Biochemist: The target is flagellar assembly factor FliW: MIILKSERFGELNIDENEIIYFPLGIPGVPFDRFIIKDLIEPVKWLIAIDDTDVAMLIIQPFKYFPDYGFELSDEIVSVLDAKSEEELEIYVSLLKYNDGVAANLKSPFVINKNKKIGVQILLEDDRYSFKEPIKK

The starting nanobody is: QVQLVESGGGLVQAGGSLRLSCAASGFYFVNNYMAWFRRAPGKEREFVAAIRNYNGATFYTDSVKGRFTISRDHAKNTVSLQMNSLRPEDTAVYYCATSGGYGPYRYWGQGTRVTVSA

Predicted starting complex, target first:
């Protein structure tokens, strides 16, 4: 159990087993160890444990975008040490968009929930947007 | 390397049943679609059925609704097509296909032949 003190989040009690390592990092972010913490269903925080001011809102996208999906390269599967699709959890970041919220479908986070390894990938697929509005 | 291998085709009398199977290997998708298409002699390939991995939703072309059932076994990474009440017009080569998310299917099997005699 690690205790982090954060102005933004107050006192965070962190189970070391829940820390997610990003071996390739996250573009534009100088930290590679993160936790996921619930905010209010369905929204969660992805928080850097080395600097909790670095945090972003995330959701699991499939409830809102049931047609959303993509191929993983052999390199990414290897980095994730994935044995099965069922080990993977998918998240996308959120941003304000007019009166509502948009999702970054172009750059999902892929997390092996068993191994606690994550990657943010940039999809080469023209179907998906960095700012896809969420209904409701 | 991506491979899709169909099996279970054959000759069957009208009104009969067949079960097609497709074994998938060599790829990794998030929320993939697995689908069956068919090509009758002298015709273009047409959609038959699909299943969405995320929630198991199924989709069928009108001519097979109520007769065909698509299902998926995640543990074996296979998709099956149970074909009941077969008709001569179901005669075709049946192909398994897949894509990540909804969209153009990028990977195809070699096909398995189904012949339905009158």
């Amino acid at each position: 159990m690690i205790i982090l003190k954060s102005e933004r989040f107050g006192e965070l009690n962190i189970d070391e087993n829940e820390i997610i390592y990003f071996p390739l990092g996250i573009p534009g972010v100088p930290f590679d160890r993160f936790i996921i913490k619930d905010l209010i269903e369905p929204v969660k925080w992805l928080i850097a444990i080395d600097d909790t001011d670095v945090a972003m809102l995330i959701i699991q996208p499939f409830k809102y975008f049931p047609d959303y999906g993509f191929e993983l390269s052999d390199e990414i599967v290897s980095v994730l040490d994935a044995k099965s699709e069922e080990e993977l959890e998918i998240y996308v970041s959120l941003l304000k968009y007019n009166d509502g919220v948009a999702a970054n479908l172009k750059s999902p986070f892929v997390i092996n929930k068993n191994k606690k390894i994550g990657v943010q990938i940039l999809l080469e697929d023209d179907r998906y947007s960095f700012k896809e509005p969420i209904k409701k | 390397q991506v491979q899709l291998v169909e099996s279970g085709g054959g000759l069957v009398q009208a009104g009969g049943s067949l079960r097609l199977s497709c074994a998938a290997s060599g790829f990794y998708f998030v929320n993939n679609y697995m689908a069956w298409f068919r090509r009758a002699p002298g015709k273009e390939r047409e959609f038959v059925a699909a299943i969405r991995n995320y929630n198991g939703a199924t989709f069928y072309t009108d001519s097979v609704k109520g007769r065909f059932t698509i299902s998926r076994d995640h543990a074996k990474n296979t998709v099956s097509l149970q074909m009941n009440s077969l008709r001569p017009e179901d005669t075709a080569v049946y192909y398994c296909a897949t894509s990540g998310g909804y969209g153009p299917y990028r990977y195809w099997g070699q096909g398995t032949r189904v012949t339905v005699s009158a």

Structural biologist: All structures and effects on binding here are computed, not measured.

Biochemist: Numbering each chain sequentially, binder Phe29 in CDR1 rests against target Glu71. Would Phe29Ile likely compromise the binder's hold?

Structural biologist: Yes, the predicted hold weakens. No reliable pose emerges, but the flat ring may cover Glu71 better than a branched side chain can.

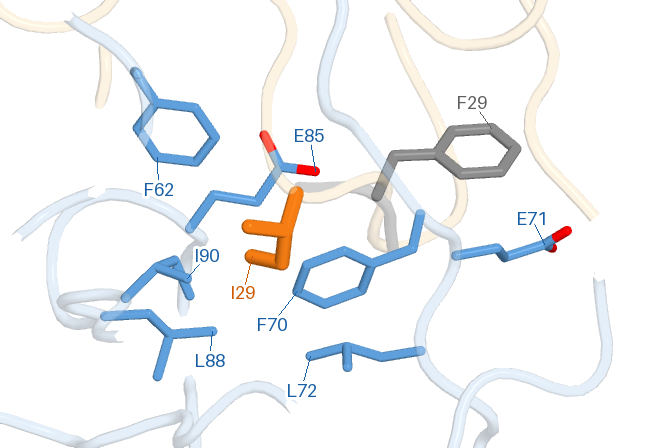
Phe29Ile near target Phe70, Glu71 and Leu72, with the old side chain gray, the new one orange and target residues blue. The close-ups each come from a single predicted structure, whose polar contacts are dashed; some don't hold up in repeat predictions, and the text doesn't count them.

Biochemist: Binder Tyr33 hydrogen-bonds to target Asp67, while binder Tyr54 touches target Phe62 and bonds to the Lys63 backbone. Does the Tyr33Ile, Tyr54Val variant lose affinity?

Structural biologist: Yes, predicted affinity falls sharply, and the pose is uncertain. Both swaps remove a ring and a hydroxyl, so either could be responsible.

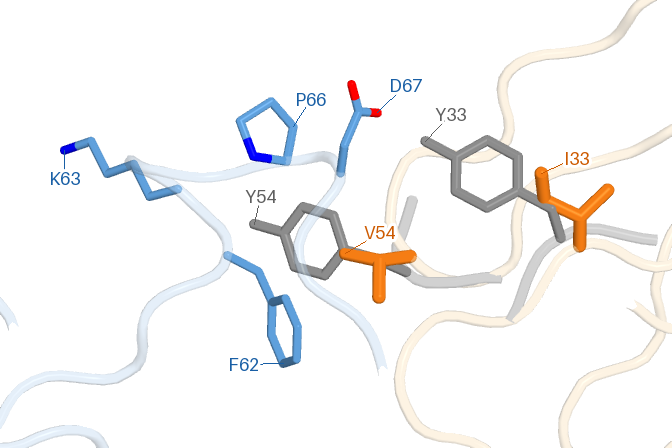
Tyr33Ile and Tyr54Val with target Phe62, Lys63, Pro66 and Asp67.

Biochemist: Gly101 in CDR3 grazes target Asp67 through Phe70, plus Arg127 and Tyr128. Where does Gly101Gln land relative to the incumbent, still the starting design?

Structural biologist: Far below it in the predictions, with no dependable pose. There is probably little room for a side chain so close to the target.

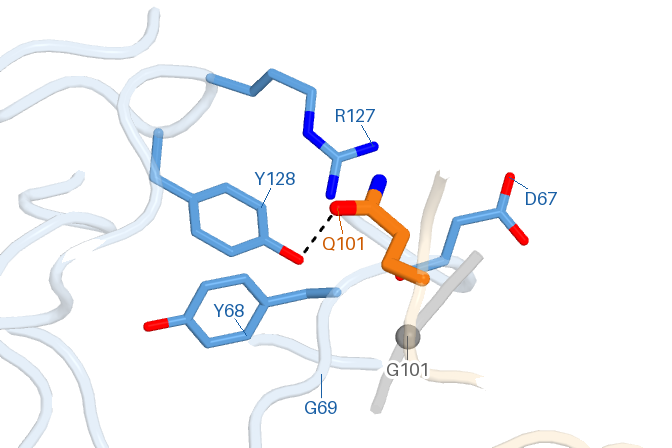
Gly101Gln with target Asp67, Tyr68, Gly69, Arg127 and Tyr128.

Biochemist: Binder Arg52 in CDR2 lies against target Pro66, bonds to its backbone and forms a salt bridge with Asp67, also the partner of binder Tyr33. Would Tyr33Glu with Arg52Lys improve our hit?

Structural biologist: No, it is a predicted setback, and the contacts are unclear. Glutamate may repel target Asp67, and lysine may not reproduce arginine's bonds.

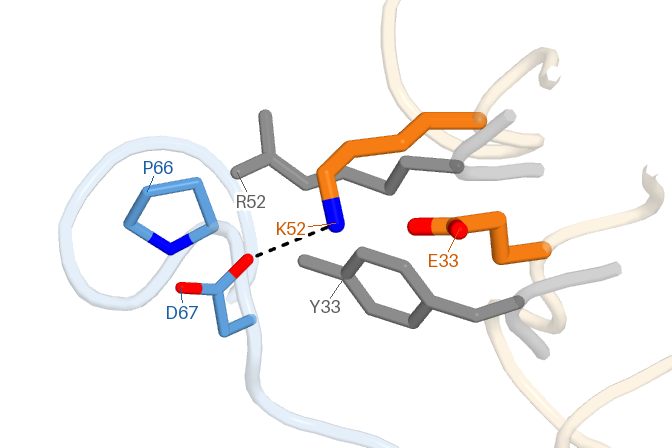
Tyr33Glu and Arg52Lys beside target Pro66 and Asp67.

Biochemist: Binder Asn32 only brushes target Glu85, and binder Tyr54 meets target Phe62 and Lys63. Would binding be better or worse after Asn32Val with Tyr54His?

Structural biologist: Much worse, the model suggests, without a trustworthy pose. Valine might disturb CDR1, or histidine might fall short of tyrosine's contacts; I cannot separate the two.

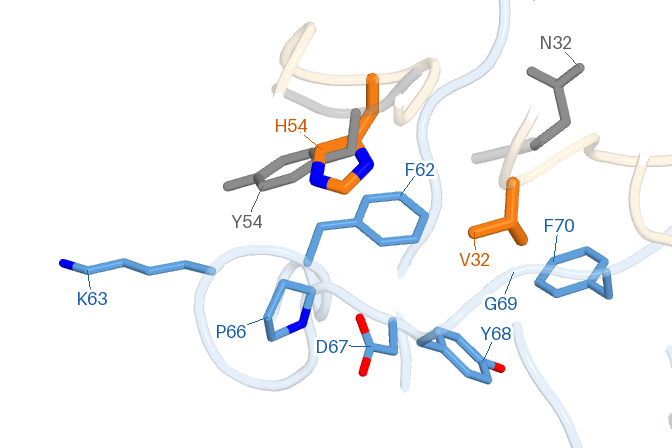
Asn32Val and Tyr54His laid onto the incumbent's pose, near target Phe62, Lys63 and Pro66 through Phe70.

Biochemist: Does Arg52Val alone, replacing the arginine that meets target Pro66 and Asp67, help or hurt?

Structural biologist: It is predicted to hurt. The binder cannot be placed with confidence, but short, neutral valine cannot form the salt bridge, which likely matters.

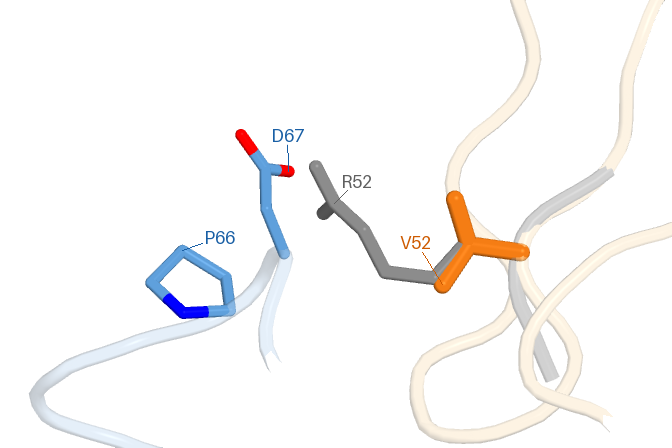
Arg52Val laid onto the incumbent's pose, beside target Pro66 and Asp67.

Biochemist: Binder Tyr28 sits among target Leu72, Val77, Ser84, Glu85 and Leu88, pairing backbones with Leu72 and bonding to the Ser84 and Glu85 backbones. Binder Gly100 bonds through its backbone to target Arg127. Would Tyr28Phe with Gly100Ala compromise the hold?

Structural biologist: Unlikely; the modelled hold tightens, and this becomes the incumbent. Phe28 loses the hydroxyl's bonds but keeps the rest and adds target Ala82 and Lys83. Ala100 keeps its bond and touches target Phe70, while framework His74 now meets target Glu86. Added nonpolar packing from either swap could explain the gain.

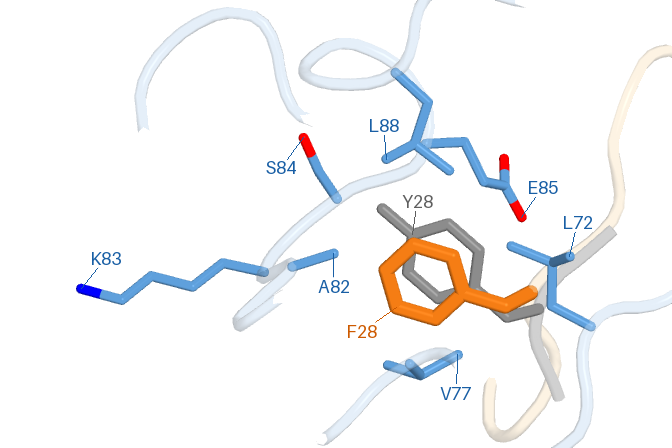
Tyr28Phe among target Leu72, Val77, Ala82 through Glu85, and Leu88.

Biochemist: Binder Asn31 and Tyr54 both touch target Phe62, and Asn31 bonds to the backbones of target Pro66 and Tyr68. Does the Asn31Gly, Tyr54Ser variant lose affinity?

Structural biologist: Yes, computed affinity drops. Gly31 merely skims the target, and binder His74 leaves target Glu86. Ser54 still touches target Phe62 and bonds to the Pro66 backbone. I suspect the missing asparagine bonds, though neither swap is isolated.

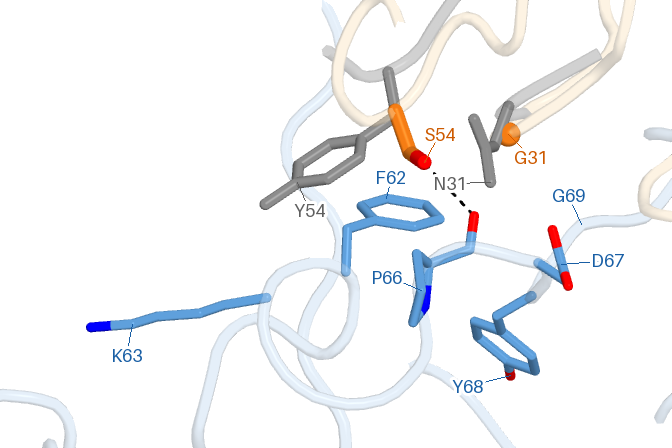
Asn31Gly and Tyr54Ser near target Phe62, Pro66 and Tyr68.

Biochemist: Binder Val30 nestles among target Phe62, Phe70, Leu72 and Ile90, pairing backbones with Phe70. Binder Asn53 currently has no stable contact. Where does Val30Ile with Asn53Ser land relative to the incumbent?

Structural biologist: Above it, by prediction, so both swaps carry forward. Ile30 has the same partners as valine, and Ser53 finds no lasting one, so the contacts don't explain the gain.

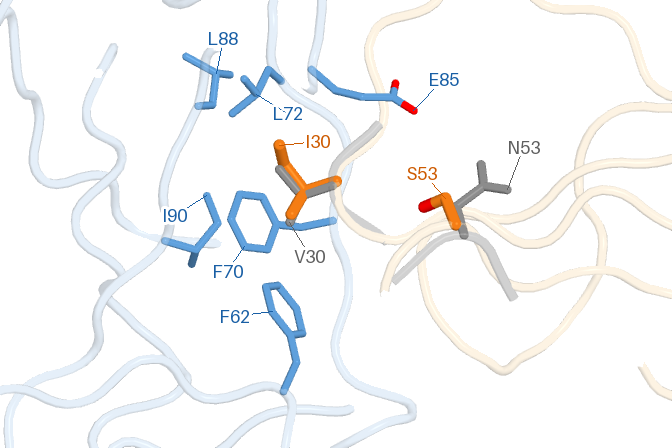
Val30Ile and Asn53Ser with target Phe62, Phe70, Leu72, Glu85 and Ile90.

Biochemist: Tyr102 in CDR3 leans on target Asp67, and its backbone bonds to target Arg127 and the Asp67 backbone. Ala57 in CDR2 has no consistent partner. Would Ala57Ser with Tyr102Phe improve our hit?

Structural biologist: No, the predicted change is lateral, and the incumbent stays. Phe102 keeps those contacts and Ser57 gains none, so the tyrosine hydroxyl looks dispensable.

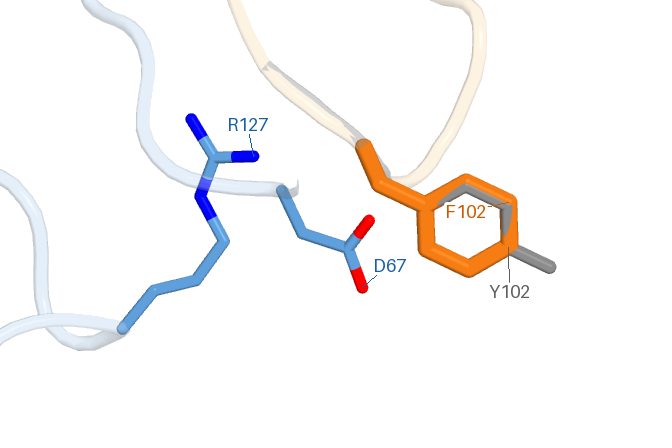
Tyr102Phe with target Asp67 and Arg127.

Biochemist: Take that same tyrosine beside target Asp67 and Arg127. Would binding be better or worse after Tyr102Asp?

Structural biologist: Neither; it is expected to be similar, so tyrosine stays. Asp102 keeps the backbone pairing and forms a salt bridge with target Arg127, but sits against the like charge of Asp67. Those effects may cancel.

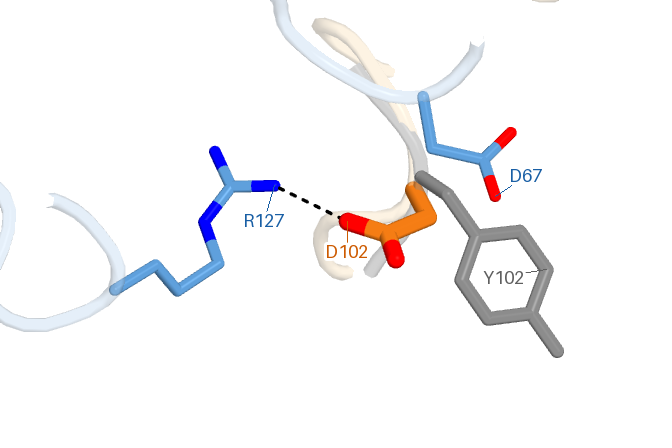
Tyr102Asp with target Asp67 and Arg127.

Biochemist: In the incumbent, Arg106 of CDR3 makes only glancing contact with target Glu71. Does Arg106Lys help or hurt?

Structural biologist: It helps in the model and joins the incumbent. Lys106 forms a salt bridge with Glu71, although binder Phe28 loses touch with target Lys83. The charge is unchanged, so lysine presumably positions it better.

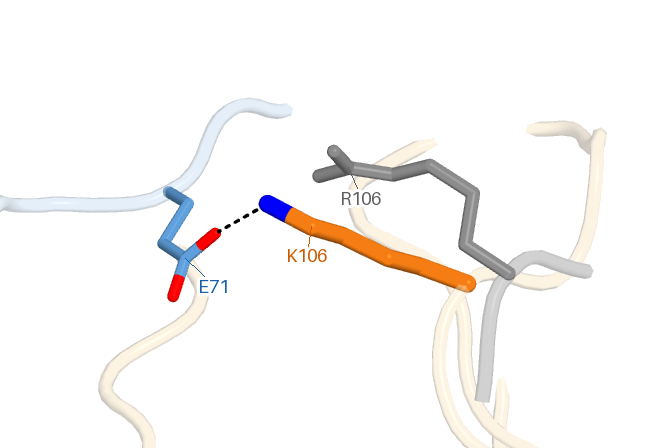
Arg106Lys beside target Glu71.

Biochemist: Binder Phe29 still lies against target Glu71. Would Phe29Lys likely compromise the hold?

Structural biologist: Yes, a weaker hold is predicted. Lys29 makes no salt bridge with Glu71, only a backbone bond to target Glu85. Binder Phe28 and Tyr107 pick up target Lys83 and Glu71, respectively, without making up the loss. As with isoleucine, the ring seems to be missed.

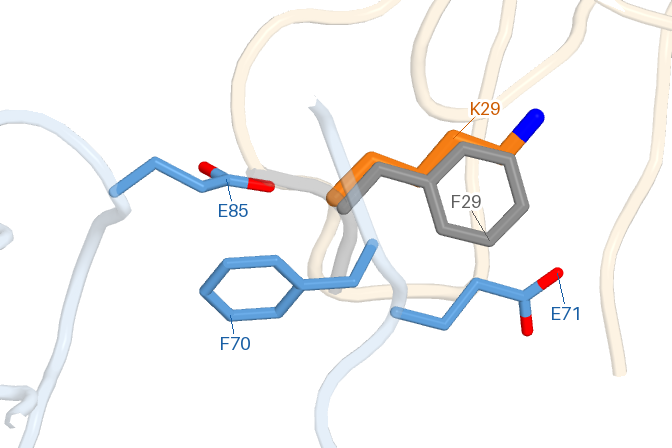
Phe29Lys with target Phe70, Glu71 and Glu85.

Biochemist: Binder Ile30 occupies the patch of target Phe62, Phe70, Leu72 and Ile90. Does going back with Ile30Val lose affinity?

Structural biologist: No, predicted affinity is preserved, and the incumbent keeps isoleucine. The contacts match, so either side chain seems to fit. That hints that Asn53Ser drove their joint gain, though position 106 has changed since.

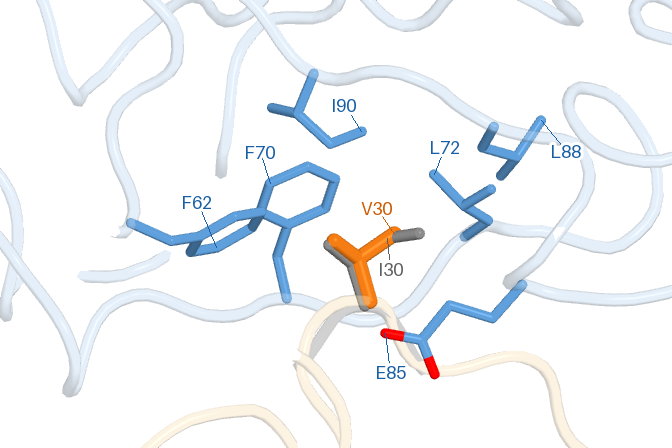
Ile30Val among target Phe62, Phe70, Leu72 and Ile90.

Biochemist: Binder Tyr102 still rests on target Asp67, with backbone bonds to it and Arg127. Where does Tyr102Gly land relative to the incumbent?

Structural biologist: Above it in the predictions, so it takes over. Gly102 keeps only the backbone pairing with Asp67, and binder Ala100 also loses its bond to target Arg127. Lost contacts don't explain a gain; perhaps glycine lets the loop settle with less strain.

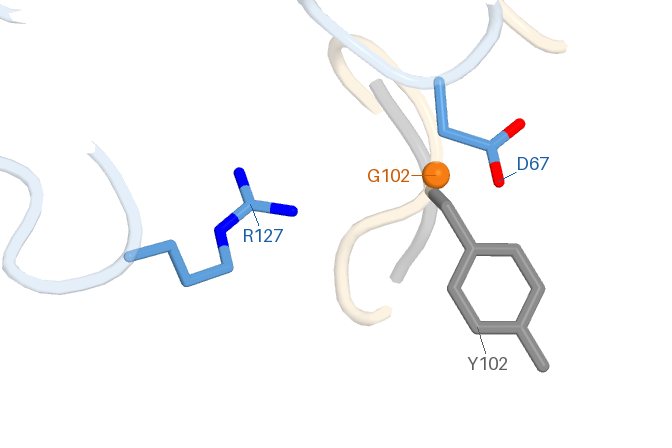
Tyr102Gly with target Asp67 and Arg127.

Biochemist: Binder Phe28 is surrounded by target Leu72, Val77, Ala82, Ser84, Glu85 and Leu88. Would Phe28Ala improve our hit?

Structural biologist: No, it is a large predicted setback. Ala28 retains only the backbone pairing with target Leu72. Binder Phe27 and Arg72 now engage target Glu85, and binder Ala100 regains target Arg127, but these apparently cannot compensate for emptying the pocket.

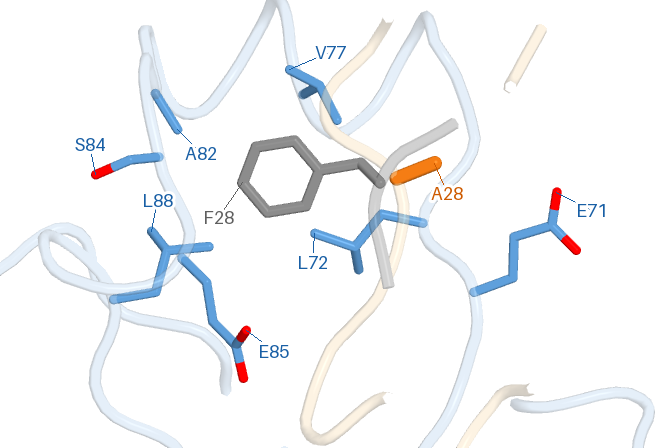
Phe28Ala among target Leu72, Val77, Ala82, Ser84, Glu85 and Leu88.

Biochemist: Which design ranks best overall?

Structural biologist: The one carrying Tyr28Phe, Val30Ile, Asn53Ser, Gly100Ala, Tyr102Gly and Arg106Lys. It has a confidently modelled interface and is predicted to bind far better than the start: QVQLVESGGGLVQAGGSLRLSCAASGFFFINNYMAWFRRAPGKEREFVAAIRSYNGATFYTDSVKGRFTISRDHAKNTVSLQMNSLRPEDTAVYYCATSAGGGPYKYWGQGTRVTVSA

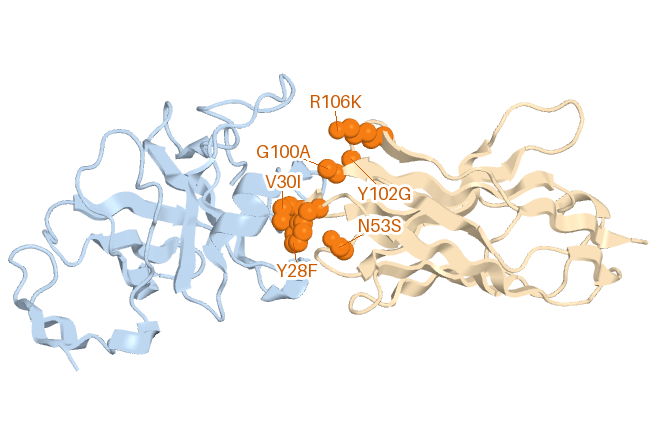
The final complex, with the target pale blue, the binder pale orange and side chains that differ from the start as orange spheres.

Biochemist: What does this target want from a binder?

Structural biologist: The predictions favor a hydrophobic CDR1 that pairs backbones with target Phe70 and Leu72. That means an aromatic ring at binder position 28 for the pocket around target Leu72, Val77 and Leu88, phenylalanine at 29 against target Glu71, and valine or isoleucine at 30.

Polar contacts surround that core. Binder Asn31 bonds to the target backbone, binder Tyr33 and Arg52 hold target Asp67, and binder Lys106 pairs with target Glu71. In the final model, binder Ser53 and His74 also bond to target Glu85 and Glu86, while binder Tyr54 and Ala100 cover target Phe62 and Phe70, respectively.

In CDR3, the predictions favor glycine at 101 and at 102, where the backbone bond outlasts every swap. They disfavor losing the rings at 28 or 29, adding bulk at 101, or removing the positive charge at 52. Swaps at 31, 32, 33 and 54 rank lower only as parts of pairs, so the case for keeping each of those is less certain.